Engineer: The target is the transcriptional regulator WhiB: MENWRDHAMCRDEDPDLFFPIGNTGPALVQTEQAKAICHRCPVQTRCLEWAMDTGQAIGVWGGTSEAERRSLQRRRARAGRTPG

The starting binder is an antibody Fv: VH: EVQLLESGGGLVQPGGSLRLSCAASGFTFSSYDMSWVRQAPGKGLEWVSSIYYKRGRTYYADSVKGRFTISRDNSKNTLYLQMNSLRAEDTAVYYCARDYYDESYTYSPFAVWGQGTTVTVSS VL: QAVLTQPASLSASPGASASLTCTLRSGLNVDLNAIYWYQQKPGSPPQYLLRYFSDSDKQQGSGVPSRFSGSKDASANAGILLISGLQSEDEADYYCMINDDLTDVFGGGTKLTVL

In silico complex, binder last:
């Protein structure tokens, strides 16, 4: 019964806020709104770590957009391989 | 103008209790997360406790869990810290701090600070 | 095993730059953590300077001069506060902070002396 999710600020919000559709004006505004909620969250970093570890490709998690997590995943993949 | 004014500090013996208050003005108190941060003489900053405006969730540093209780009274625009079972290592200046955010979705933790109130725990 | 480690002191000349580091302990990843920075002058409460997560996700505190900026050194697992064009009023203690699972944790602070 691990409960880090019980501390998440996003549970008090409309869940659809964290799943913007598209990558244009209104979706970008929605992304910034969702990220602001996450920045206040007492489990922000743990949520991001979970999203990275489970491969969440869609939505705003731990204050990060889909594009930001793709960039972070690429950095993680590079760090795990031998140079050359 | 945003102001935070701490009070209730003083000299207390080990095992004693104090209640700190932080009077807030210049903003809609009930809409902000609030925190206590302390600083022992000559030492760095240590987060103590936070209380969130939504649902009033509270969080504590391990060093104070079970001894300190953060609370707020939105009708009085006041934040409180009840400190029980005080120890010498609790000696510090205690700061009240407010997060900053606005409707343009900008957020900064511990963005506004009071001047602090001094707690001395000594025999 | 401190969560955040900062050097105790650093000196730099007026007009030069200072690079203040905030190293996360083994087991934490600086790439996944927003780093918050605070300045404290003697006899005063701390003041918020900035937050840095990435170049596309950062925030300058209100009224904080642009010569203060954040970055990260992933190979050192560290957040960095860069102060360029140092002025005598930049002489202060500087603290970093992160959220670490339901808690907020400050570094031990760096005393910056401007010679």

How does it sit?

Analyst: The structures and binding effects here are predicted by a model, not measured in experiments. Numbering runs sequentially along each chain.

VH Asp33, Tyr52, Tyr53 and Tyr107 surround target Arg40, while VH Lys54, Arg55 and Arg57 face the acidic target pair Asp12 and Glu13. VL Leu32 lies against target Leu48, Glu49, Met52 and Leu72, and VL Leu102 against target His7 and Val43. VL Asp31 and Asp57 form salt bridges with target Arg75 and Lys35, respectively. This design is our first reference, the running best against which each step is judged.

Engineer: Should I prioritize VL N33Y when choosing which binders to make?

Analyst: Yes, predicted binding rises, and this becomes the reference. In CDR-L1, asparagine's hydrogen bond to target Thr45 gives way to a ring packed against that residue. VL Leu32 gains a backbone hydrogen bond to Thr45, and VL Leu102 meets target Pro42, though VL Asn99 loses its bond there. The loop may simply sit more snugly.

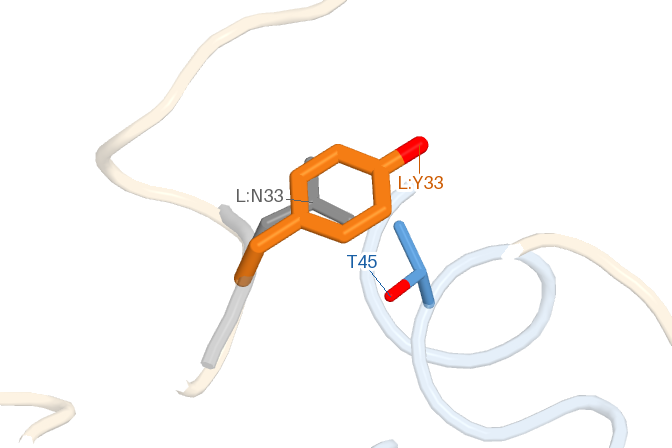
VL N33Y beside target Thr45, with the old side chain gray, the new one orange and the target blue. These views use one predicted model apiece and draw its polar contacts as dashes; the text counts only contacts that most of the models share.

Engineer: Before I put VL R51Y on the order sheet, does it hurt binding?

Analyst: Yes, modelled binding suffers, so arginine stays. Either residue at this framework position rests against target His39. With tyrosine, VL Asp57 trades its salt bridge to target Lys35 for a hydrogen bond to His39, and VL Phe53 leaves target Leu48. Those losses plausibly outweigh the gains.

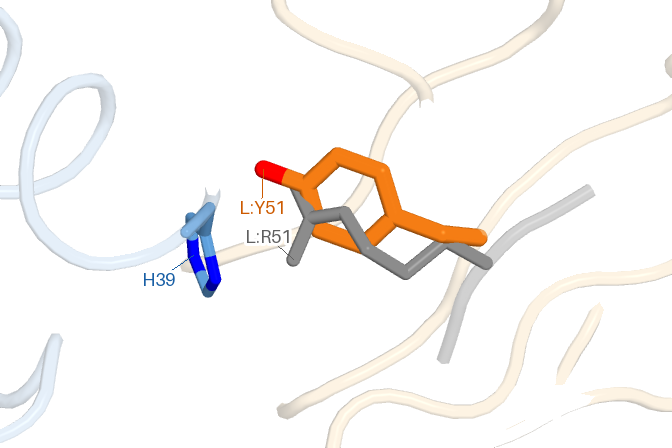
VL R51Y beside target His39.

Engineer: Would VL D57L make a stronger or weaker binder?

Analyst: Much weaker in the prediction, so it is dropped. This CDR-L2 aspartate pairs with target Lys35, despite lying near target Glu68. Leucine cannot be placed reliably, so its contacts are unknown, but giving up the charge pair is a likely cost.

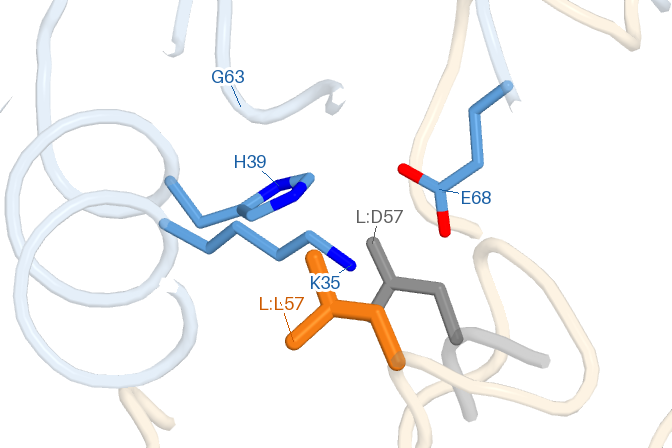
VL D57L with target Lys35, His39, Gly63 and Glu68.

Engineer: Does VH Y53S deserve priority?

Analyst: Not particularly; expected binding is about the same, and the reference stands. The CDR-H2 tyrosine lies against target Arg40, which serine only grazes. That ring contact appears dispensable.

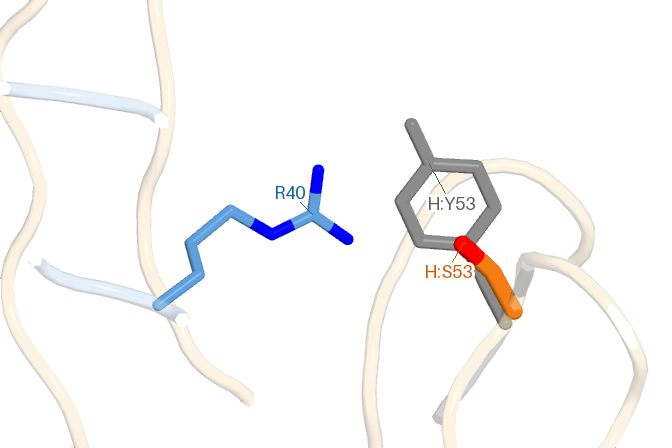
VH Y53S beside target Arg40.

Engineer: If I order VL D57E, does binding suffer?

Analyst: It is predicted to, and we keep aspartate. Glutamate retains the bridge to target Lys35 and adds a hydrogen bond to target His39, but its longer reach puts it near target Glu32 as well as Glu68. Together with the leucine result, this suggests the site needs a negative charge on a short side chain.

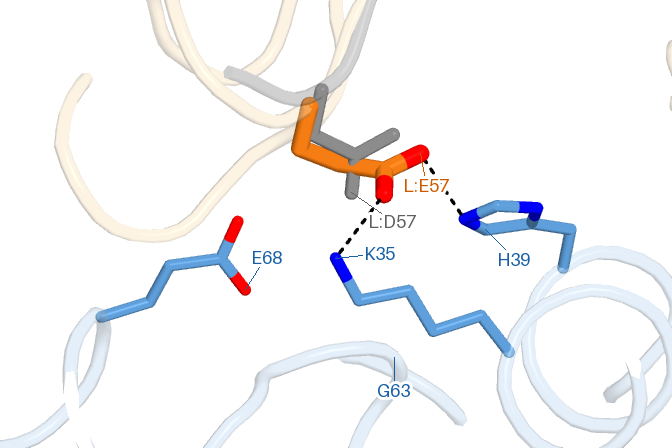
VL D57E with target Lys35, His39, Gly63 and Glu68.

Engineer: Would you call the binder stronger or weaker with VL N99K?

Analyst: Stronger, as modelled, and it becomes the reference. The CDR-L3 asparagine rests on target Pro42, whereas lysine only brushes target His39, Arg40, Cys41 and Thr45. VH Tyr53 also loses its packing against Arg40. These contacts don't explain the gain.

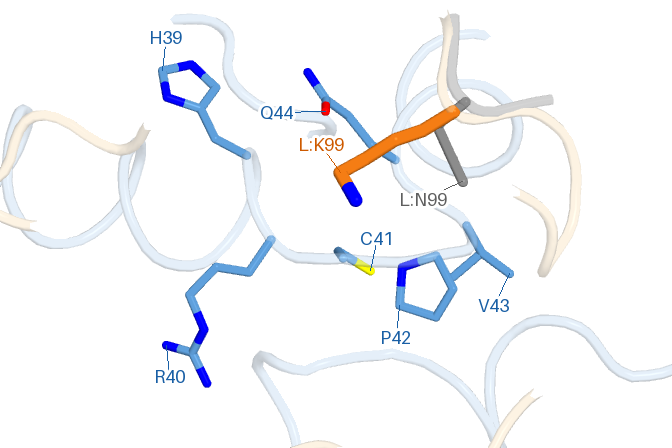
VL N99K with the target stretch from His39 to Gln44.

Engineer: Should I prioritize VH R55Q, S104E and Y107V together?

Analyst: No particular reason; computed binding hardly moves, so none is kept. In CDR-H2, VH Gln55 replaces a salt bridge to target Asp12 with a hydrogen bond. In CDR-H3, VH Val107 meets target Ala36 and Arg40 instead of His39 and Arg40, and position 104 makes no lasting contact either way. VH Tyr53 settles back against Arg40. Each swap may be harmless, or their effects may cancel.

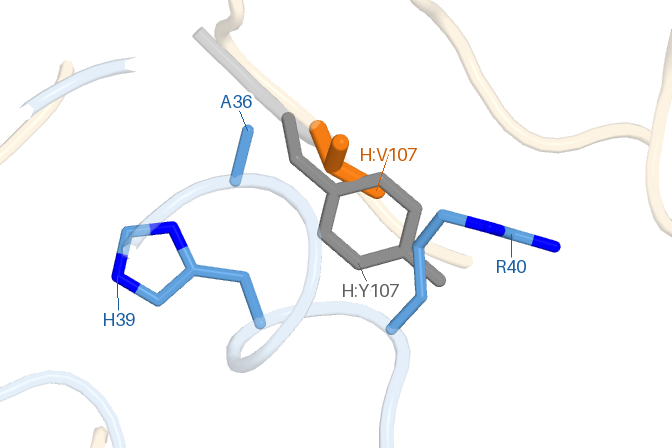
VH Y107V with target Ala36, His39 and Arg40.

Engineer: Before VH D33P goes on the order sheet, does it do harm?

Analyst: Yes, predicted binding falls, so it is left out. Proline removes the CDR-H1 salt bridge to target Arg40 and offers no stable contact in return. VH Tyr52 also loses its hydrogen bond to that arginine's backbone. The missing charge probably matters, though proline could also distort the loop.

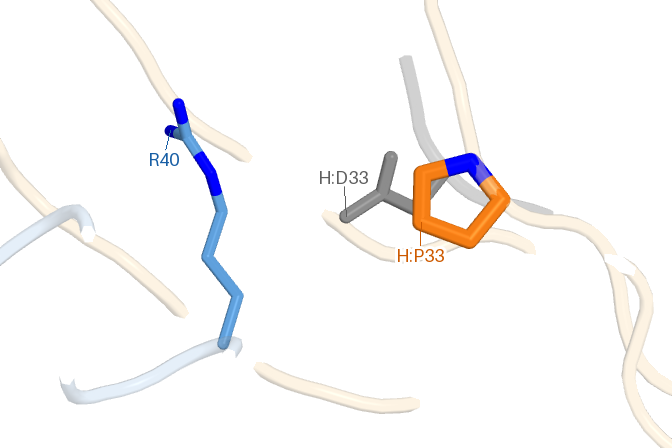
VH D33P beside target Arg40.

Engineer: Stronger or weaker with VL L102F?

Analyst: Weaker, by prediction, so leucine remains. It fits against target His7 and Pro42 from CDR-L3. Phenylalanine keeps His7 and the backbone hydrogen bond with Pro42, but its packing shifts from Pro42 to target Trp4 and Val43. The larger, flat ring seems to fit this spot less well.

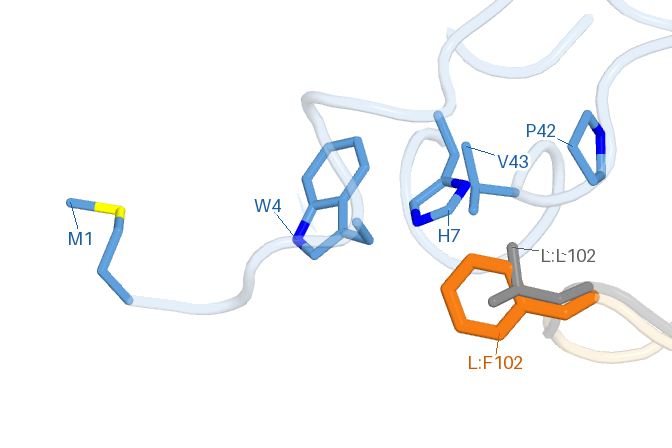
VL L102F with target Met1, Trp4, His7, Pro42 and Val43.

Engineer: Is VL A34I one to prioritize?

Analyst: There is no particular reason; modelled binding is comparable, and the reference holds. Alanine has no consistent target contact, while isoleucine reaches from CDR-L1 to target His39 and Gln44. VL Asp57 gains a hydrogen bond to His39, but VH Tyr101 stops packing against target Arg40, perhaps an even trade.

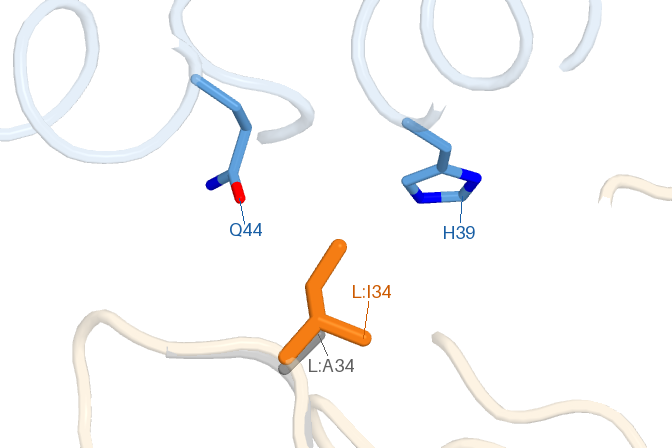
VL A34I with target His39 and Gln44.

Engineer: Suppose I order VH Y53S with VL A34I and D104S. Does that hurt binding?

Analyst: No, it is predicted to help, and all three enter the reference. VH Ser53 hydrogen-bonds to target Arg40, which tyrosine only skims. VL Ile34 again reaches target His39 and Gln44, and VL Asp57 again bonds to His39. VL position 104, in CDR-L3, has no steady partner on the target before or after.

VL Lys99 now hydrogen-bonds to the backbone of target His39 and Arg40; carbonyl oxygens suit its charged tip. Removing the aspartate might free that lysine, or the swaps might cooperate. The first two are each neutral in their own steps and D104S never appears alone, so none can take the credit.

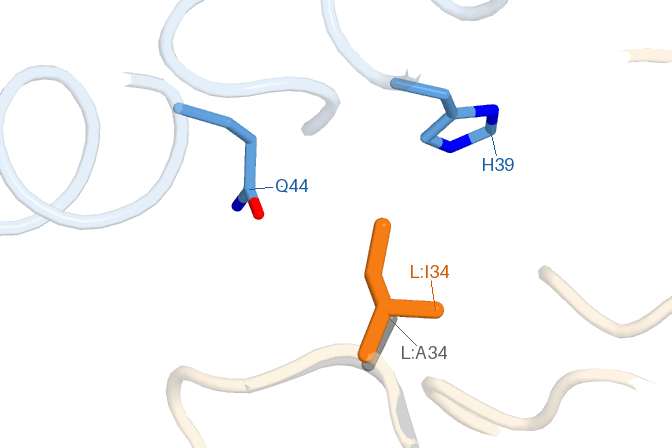
VL A34I, one of this step's swaps, with target His39 and Gln44.

Engineer: Would VH Y101N with VL D101A and L102T be stronger or weaker?

Analyst: Weaker, as computed, so the reference is unchanged. VH Tyr101 in CDR-H3 both packs against and hydrogen-bonds to target Arg40; asparagine does neither. VL Thr102 keeps target Met1 and His7 but loses the packing and backbone bond with Pro42. VL position 101 is peripheral either way. Either main loss could account for the decline.

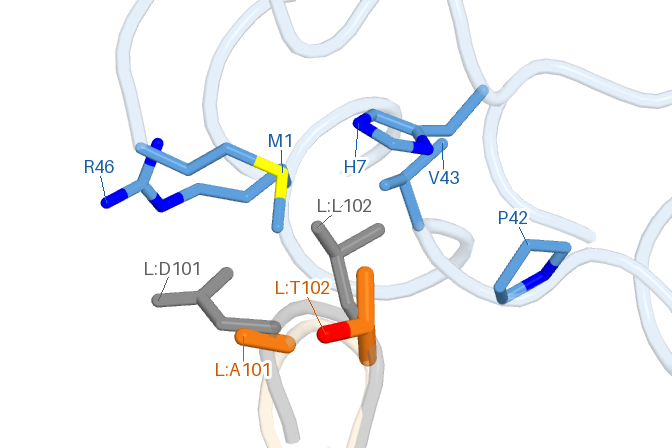
VL L102T and D101A with target Met1, His7, Pro42, Val43 and Arg46.

Engineer: Should VL L32V move up my list?

Analyst: Not especially; predicted binding is level, so leucine stays. Valine preserves the CDR-L1 backbone bond to target Thr45 and the contacts with target Leu48 and Glu49. It also leans on Thr45, and VL Phe53 reaches target Leu72. A smaller aliphatic side chain apparently suffices.

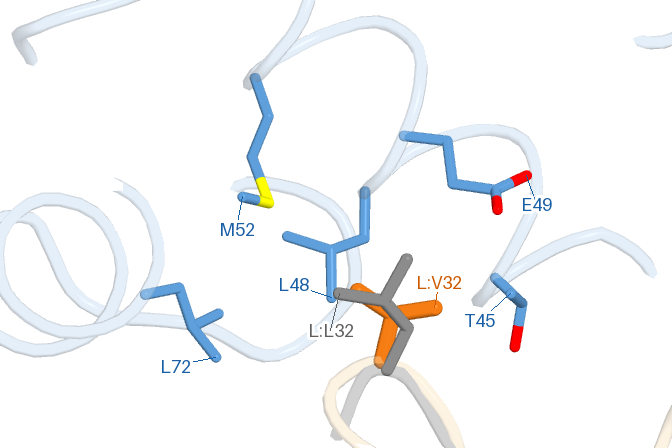
VL L32V with target Thr45, Leu48, Glu49, Met52 and Leu72.

Engineer: Before I order VH Y52W and R57S with VL R51N, is there a cost?

Analyst: Yes, expected binding suffers, and none is carried forward. In CDR-H2, VH Trp52 touches target His7 and Met9 but lacks tyrosine's contact with Pro42 and bond to the Arg40 backbone. VH Ser57 gives up arginine's hydrogen bonds to target His7 and the Asp6 backbone. VL Asn51 loses only a faint touch on target His39. The VH losses look likelier to matter, but the swaps aren't separated.

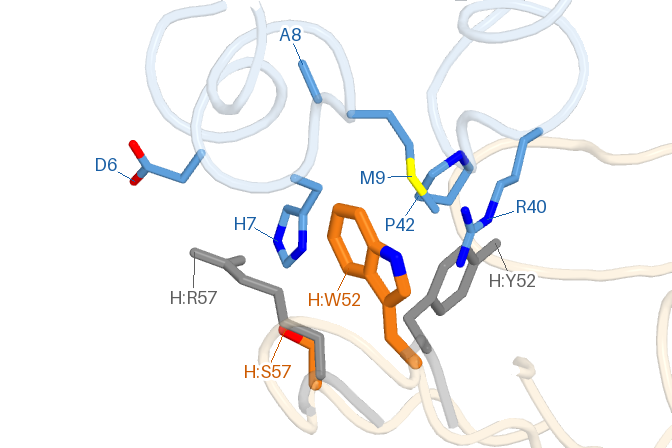
VH Y52W and R57S with target Asp6 through Met9, Arg40 and Pro42.

Engineer: With VL D31Y, Y33L and Y36S, would you say stronger or weaker?

Analyst: Weaker in the model, so these CDR-L1 swaps are set aside. VL Tyr31 lies against target Arg75 without aspartate's salt bridge, VL Leu33 still covers target Thr45, and VL Ser36 loses a marginal contact with target His39. VH Tyr101 also drops its hydrogen bond to target Arg40, and VH Tyr105 leaves target Val29 and Glu32. The lost charge pair may contribute, but no swap can be singled out.

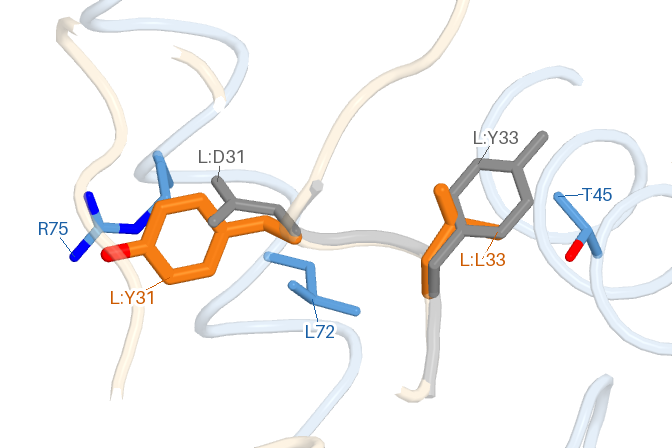
VL D31Y and Y33L with target Thr45, Leu72 and Arg75.

Engineer: Which design comes out best?

Analyst: The one carrying VH Y53S and VL N33Y, A34I, N99K and D104S: VH: EVQLLESGGGLVQPGGSLRLSCAASGFTFSSYDMSWVRQAPGKGLEWVSSIYSKRGRTYYADSVKGRFTISRDNSKNTLYLQMNSLRAEDTAVYYCARDYYDESYTYSPFAVWGQGTTVTVSS VL: QAVLTQPASLSASPGASASLTCTLRSGLNVDLYIIYWYQQKPGSPPQYLLRYFSDSDKQQGSGVPSRFSGSKDASANAGILLISGLQSEDEADYYCMIKDDLTSVFGGGTKLTVL

It is predicted to bind far better than the start, and its interface is modelled with confidence.

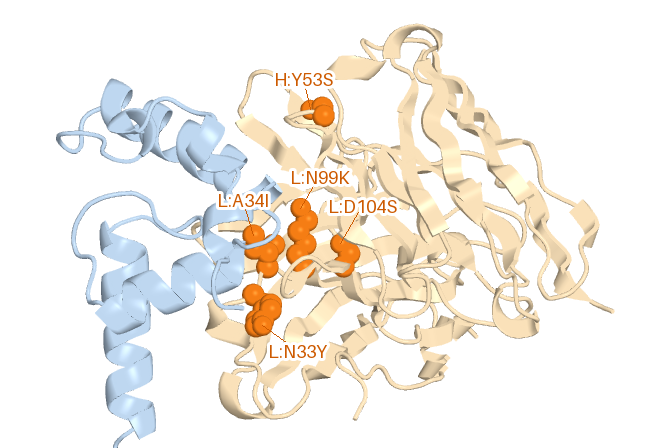
The final complex, with the target pale blue, the binder pale orange and side chains that differ from the start as orange spheres.

Engineer: So what does WhiB want from a binder?

Analyst: The predictions favor a close grip on target His39 through Thr45. Around Arg40, that means an acid at VH 33, tyrosines at VH 52 and 101, and lysine at VL 99. Serine at VH 53 and isoleucine at VL 34 are favored as a set with serine at VL 104. Tyrosine at VL 33 suits target Thr45, and leucine at VL 102 suits target His7 and Pro42.

Farther out, they favor a short acid at VL 57 for target Lys35. Evidence from grouped swaps also supports an acid at VL 31 for target Arg75 and arginine at VH 57 for target Asp6 and His7. VL 32 accepts leucine or valine.

They argue against proline at VH 33, aromatic bulk at VL 51 or 102, a longer acid at VL 57 and, above all, leucine in place of that aspartate.